Designing a minibinder against an ATP-grasp domain

The target is an ATP-grasp domain-containing protein from Gammaproteobacteria.

Target sequence: FPADAYGECIVEQGINFSGEVSLVGARSHQGKSVFYPLTHNLHEDGILRMSVALPQPNRKLQQQAEKMLSAIMDKLNYVGVMAMECFIVGDSLLINELAPRVHNSGHWTQNGASISQFELHLRAILDLPLPTPVVNTPSAMVNLIGTPVNTEWLSLPLVHLHWYEKEVREGRKVGHLNLNDPDGAKLSTALAALSPLLPAEYQNALRWAQDKL

Starting binder sequence: DDDQDEVVEALRELLWKEVKLMAGSGDDEDEEEKAKEIARELRKAWKKYNFSLAEVSDIFEEVYYAYFDDDDDAGASGFAFRLLRIVREEMRE

The two are predicted to dock like this:
Amino acid sequence: FPADAYGECIVEQGINFSGEVSLVGARSHQGKSVFYPLTHNLHEDGILRMSVALPQPNRKLQQQAEKMLSAIMDKLNYVGVMAMECFIVGDSLLINELAPRVHNSGHWTQNGASISQFELHLRAILDLPLPTPVVNTPSAMVNLIGTPVNTEWLSLPLVHLHWYEKEVREGRKVGHLNLNDPDGAKLSTALAALSPLLPAEYQNALRWAQDKL
Amino acid sequence: DDDQDEVVEALRELLWKEVKLMAGSGDDEDEEEKAKEIARELRKAWKKYNFSLAEVSDIFEEVYYAYFDDDDDAGASGFAFRLLRIVREEMRE
């Protein structure tokens, strides 16, 4: 079978779901697994637009996700960071996709966690101690897609710009913004302040993110 | 000076191999051994040239963004495809 046939089949099942989440975790050479809180994700036209992570995720969904991902990583004898994308269906998770790597939906960890997913991956593969990252703040990530840099984003004290130094083209991921604050209301206000500084196509995702906080 | 530039470039090449391995390949039987070899070379470079873990992490991020240009979902890779099959079998159970 072509590699993309199964991925398309799963995505095209027409499943009624209430949301999309991902779990980013890592496994050491000794078989210890650690995880970030579940991340809420918004895709539009198959492209990840925004992620929102809360320090206290839905406990039942988190436990289910951790059990599923650890079982998968154990079966594969995996070492490193892996991301598991899921749909929320009722009170349960349905696995949509697996990424044996750091993931776009985990970019918020660069500023919102004590250890980023990039460093966590290195710790795992280099056989260094692998503690559970500390996550104390709500976080949001905004993908910059086909959008030229706007230095006015930096007028907002909660904004961290990650720019990839790529040529800007329609549909190309060229950077992301990470925002985080211990007070979710302040984070929500910052997202609202970001709205006029981004193209109109970002407005739905920004409202969605504010509703998650 | 010139030696440090060469060392940073060698580290970047190792991290490029790691990112390429992350993206998957059609050669699944060799992935575990390739992963171990890359990790050994990274550990050697990290210790020999006294990079901080933060410096290595920063280079890793740069290489990652350069490699995944438009879509970082690896549903089409051979390794991700095998993972999806495993998930389907587990869900039947």

All structures and binding outcomes here are computed predictions, not experimental measurements.

1. What happens when the binder takes M22→S and F79→N together? The pair scores above the starting design and becomes the parent sequence. In the binder's first helix, M22 lies against target R101 and H121, whereas serine forms a backbone hydrogen bond with R101. In the fourth helix, N79 gives up the phenylalanine's contact with target P100. Binder Y64 loses its hydrogen bond to R101, while binder W46 gains contact with target L126. Neither substitution can take sole credit.

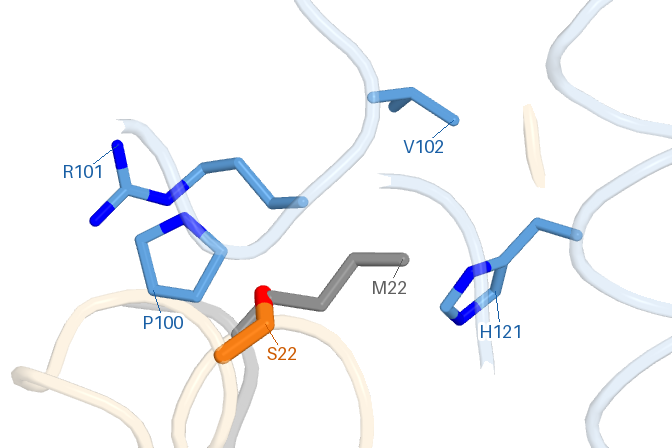
M22→S beside target P100, R101, V102 and H121, with the old side chain gray, the new one orange and target residues blue. The close-ups each come from a single predicted structure, whose polar contacts are dashed; the text follows the consensus of the predictions, so the two can differ.

2. How does W46→F fare in the binder's second helix? It scores level with the parent and is not kept. Tryptophan spans target L126 and L128, while the smaller phenylalanine reaches only L126. An aromatic ring against that leucine appears to be enough.

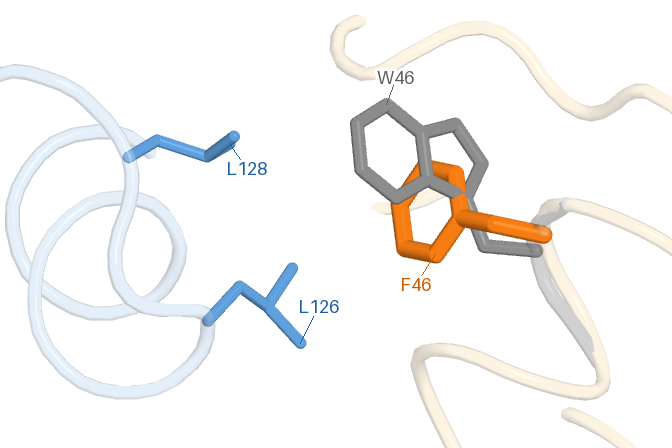
W46→F with target L126 and L128.

3. What does S22→P do in the binder's first helix? It scores far below the parent and is dropped. Serine has a backbone hydrogen bond with target R101, but the proline variant cannot be placed reliably on the target. Proline lacks a backbone NH and tends to distort helices, so it may upset the geometry this bond needs.

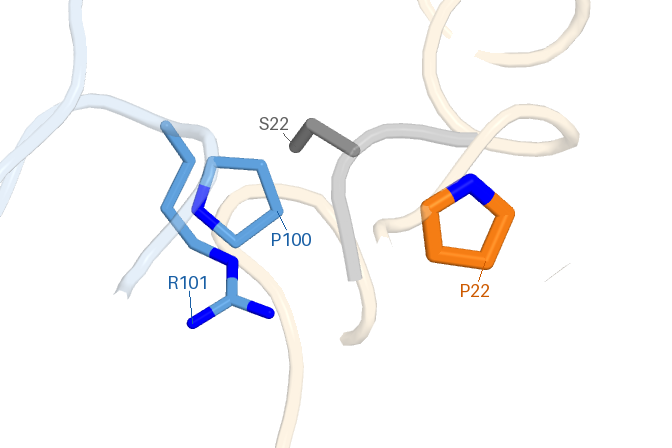
S22→P laid onto the earlier design's pose, near target P100 and R101.

4. What comes of pairing E18→R with S77→N in the binder? The result is a large predicted loss, so the parent stays. E18, in the first helix, hydrogen-bonds to target H121 and rests against I125, while S77, in the fourth, only grazes target E97. The variant has no trustworthy pose. Turning a hydrogen-bond acceptor into a long, positive side chain is the likelier cause, though the substitutions are not tested separately.

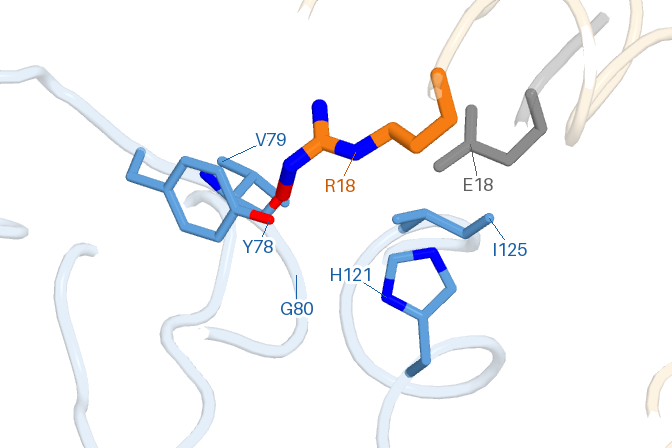
E18→R among target Y78, V79, G80, H121 and I125.

5. How does the binder's second helix respond to L42→K? The variant scores far below the parent and is set aside. L42 merely brushes target I125 and L126, yet with lysine the model finds no convincing complex. Such light contact hardly explains the result. Perhaps the charge sits badly beside these nonpolar residues, or the leucine supports the binder's own fold.

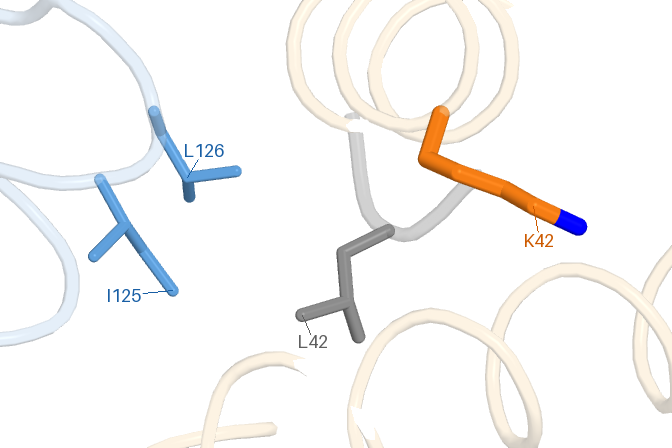
L42→K laid onto the earlier design's pose, next to target I125 and L126.

6. What about L53→K, in the binder's third helix? This is a large predicted loss, and leucine stays. L53 nestles against target E119, L122 and R123, while the lysine variant has no dependable placement. Lysine could in principle pair with E119, but it would also bring positive charge near R123 and replace a branched, nonpolar surface against L122.

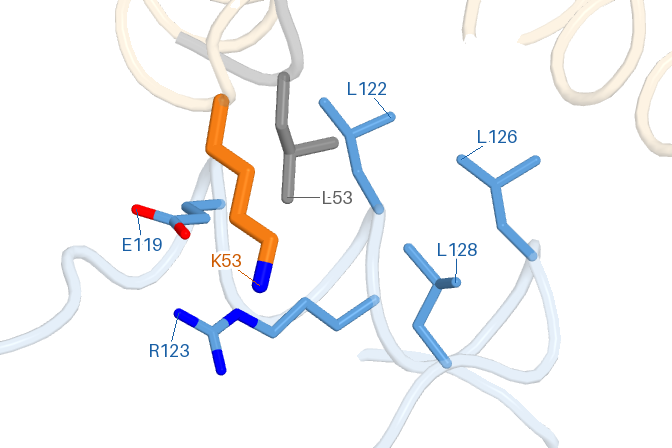
L53→K with target E119, L122, R123, L126 and L128.

7. And L53→E, the opposite charge at the same binder position? It scores below the parent, though less severely than lysine, and is not kept. Glutamate forms a salt bridge with target R123, but lies close to the like-charged E119 and loses leucine's contact with L122. The pose shifts, and binder W46 parts from target L128. Since either charge has an unfavorable neighbor here, a nonpolar side chain seems the better fit.

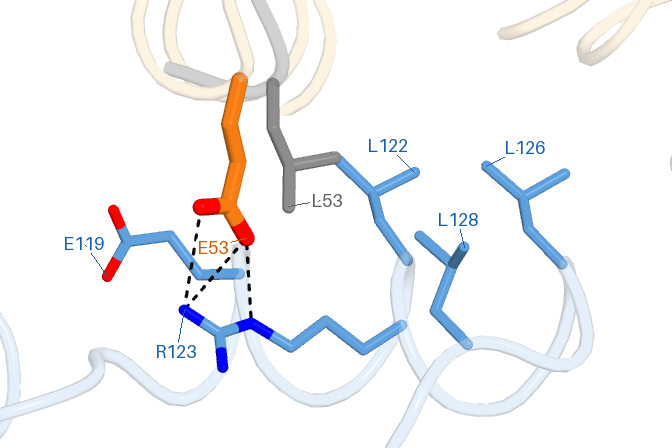
L53→E with target E119, L122, R123, L126 and L128.

8. What does S57→L change, one turn along the binder's third helix? The prediction is essentially unchanged, and serine stays. S57 touches target E119, while leucine also reaches F118 and L122. However, binder L53 and V56 lose their contacts with L122, and binder Y65 leaves target H107. The new packing may simply be displacing the old.

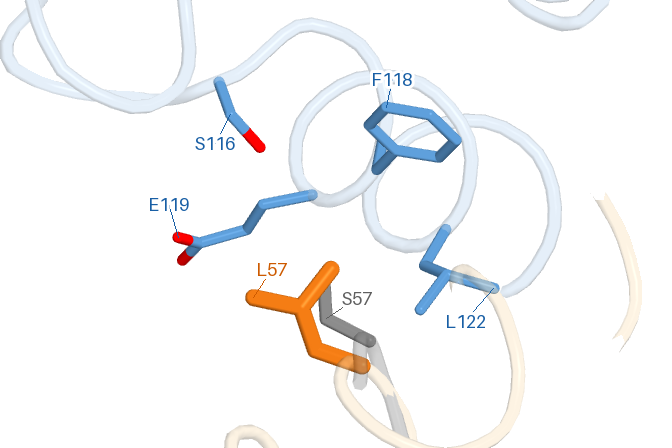
S57→L beside target S116, F118, E119 and L122.

9. How does A39→Q play out in the binder's second helix? It brings a predicted gain and joins the parent sequence. Alanine scarcely reaches target I125 and L126, whereas the longer glutamine settles against I125. Binder L53 also picks up target L128, and binder L84 meets target E97 and L98, although binder Y65 loses target H107. The extra reach plausibly helps seat the binder more snugly.

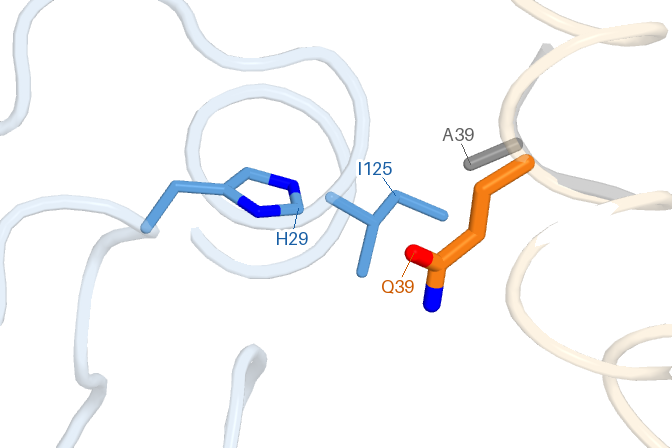
A39→Q with target H29 and I125.

10. Where do L15→V and S22→M, both in the binder's first helix, leave the design? It scores below the parent, and neither is kept. Valine loses L15's faint contact with target L122. Methionine again lies against target R101 and H121, but serine's backbone hydrogen bond with R101 disappears. Binder Y64 regains its bond to R101, while binder D69 loses its salt bridge with target R172. Together with the first round, this suggests serine suits position 22, although V15 may share the blame.

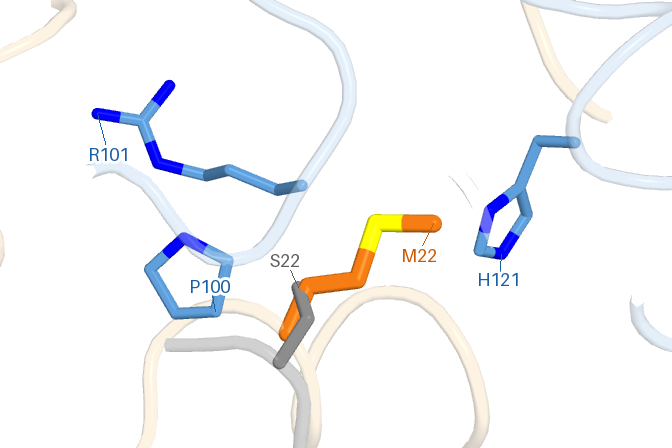
S22→M near target P100, R101 and H121.

11. What is the effect of D58→S in the binder's third helix? The variant ties with the parent and is not adopted. Neither side chain makes a lasting contact with the target, which probably explains why removing the charge matters so little.

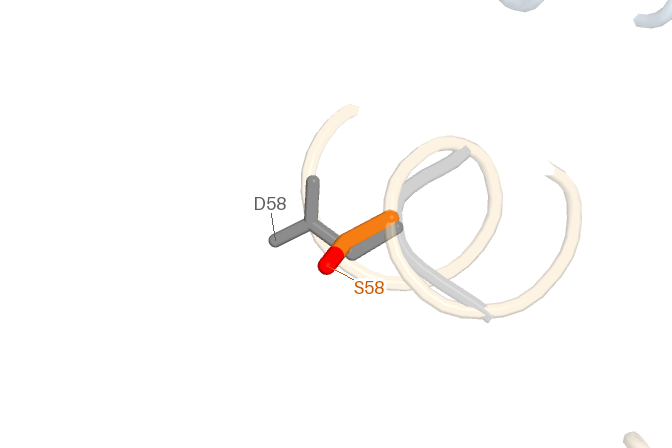
D58→S, with no target residue close enough to draw.

12. How about E89→D in the binder's fourth helix? There is no appreciable predicted change, so glutamate remains. The substitution shortens the side chain but keeps its charge, and neither version engages the target. As in the previous round, binder L84 slips off target E97 at no evident cost.

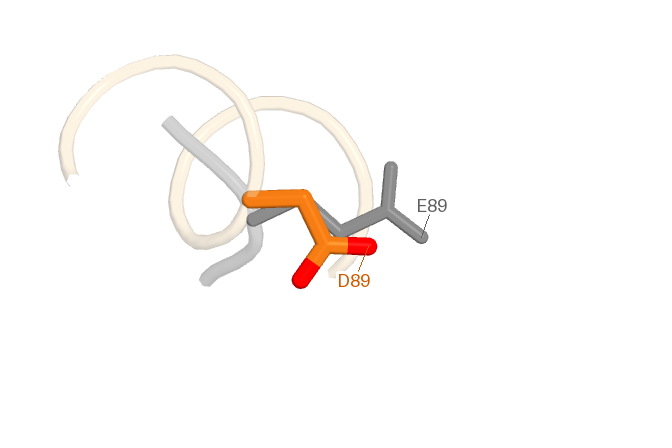
E89→D, with no target residue near enough to show.

13. What follows when the binder takes both Q39→L and F60→L? The pair scores far below the parent and is discarded. L39 touches target I125, just as glutamine does. In the third helix, F60 contacts target V102, F118, H121 and L122, but leucine keeps only F118 and L122. The backbone hydrogen bond between binder S22 and target R101 also goes. Losing the broad aromatic ring is the likelier explanation, though L39 cannot be cleared.

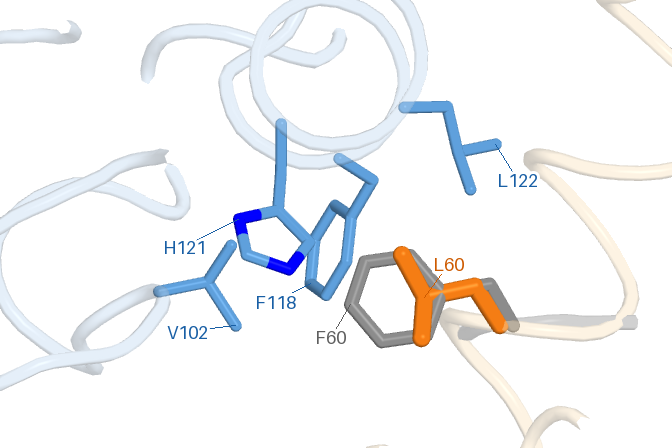
F60→L among target V102, F118, H121 and L122.

14. What does M91→S do near the end of the binder's fourth helix? It scores about the same as the parent and is not carried forward. Methionine rests on target A71, a contact serine does not keep. Binder L84 leaves target E97 and L98, while binder V87 finds target I95 and binder D72 forms a salt bridge with target K173. These exchanges may roughly cancel.

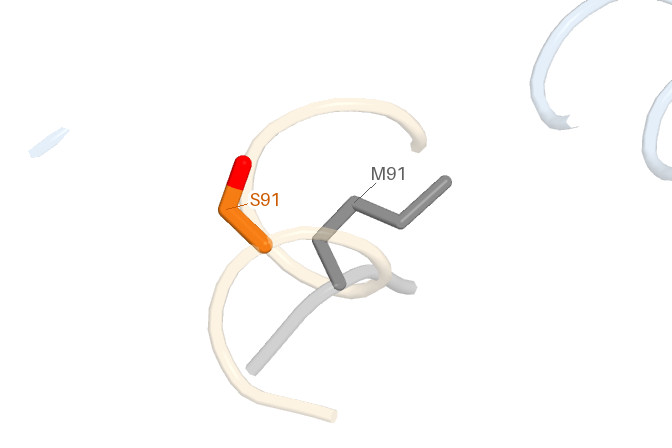
M91→S with the old binder laid onto the new pose, and no target residue close enough to draw.

15. How does S57→L fare now that the binder carries Q39? It scores above the parent and is kept. Serine only skims target F118, E119 and L122, while leucine sits against them all, and this time binder L53 and V56 stay in contact with L122. Binder R43 gains a hydrogen bond to target H29, and binder E61 loses one to target Q110. The parent differs from round 8's only by A39→Q, so that substitution may seat the binder in a way that lets leucine add packing without displacing its neighbors.

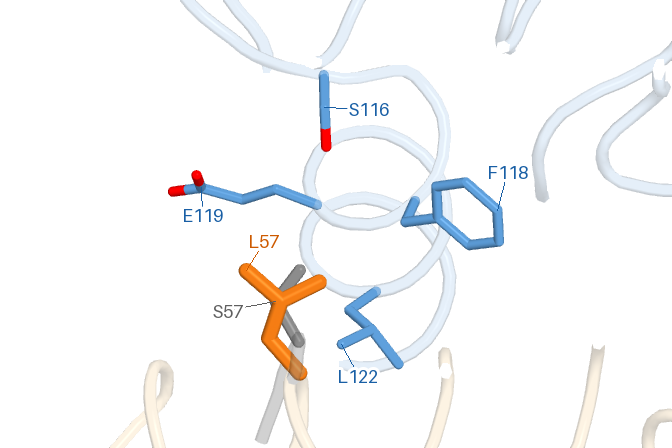
S57→L with target S116, F118, E119 and L122.

The best design carries M22→S, F79→N, A39→Q and S57→L. It scores far above the starting design, and its interface is predicted with confidence.

Final binder sequence: DDDQDEVVEALRELLWKEVKLSAGSGDDEDEEEKAKEIQRELRKAWKKYNFSLAEVLDIFEEVYYAYFDDDDDAGASGNAFRLLRIVREEMRE

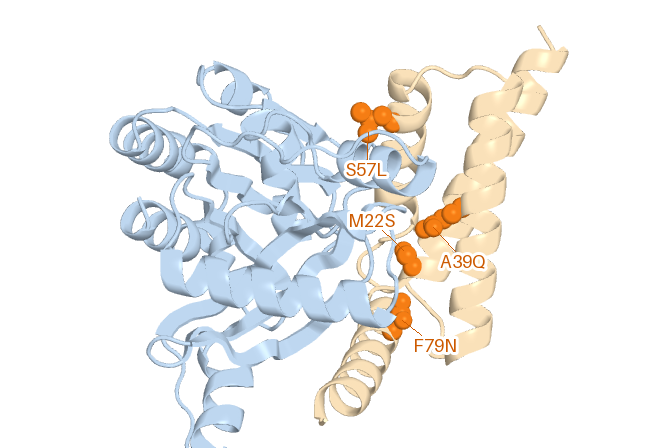
The whole final complex, with the target pale blue, the binder pale orange and side chains that differ from the start as orange spheres.

What does this target want from a binder? The predictions favor a largely nonpolar third helix laid against target F118, E119 and L122, with leucine at binder position 53, an aromatic ring at 60 and, alongside Q39, leucine at 57. Binder V56, Y64 and Y65 extend this modelled surface, with the tyrosines hydrogen-bonding to target Q110 and the backbone of V102, although none is varied here.

Around that core, the predictions favor glutamine at binder position 39 against target I125, and either tryptophan or phenylalanine at 46 against target L126. They also lean toward serine at 22 near target R101 and glutamate at 18 to bond with target H121, though that evidence comes largely from paired substitutions. Binder positions 58, 89 and 91 tolerate the small replacements tried.

The predictions argue against proline at binder position 22, lysine at 42 and either charge at 53, even when it offers a salt bridge. With less certainty, they also discourage arginine at 18 and shrinking F60 to leucine.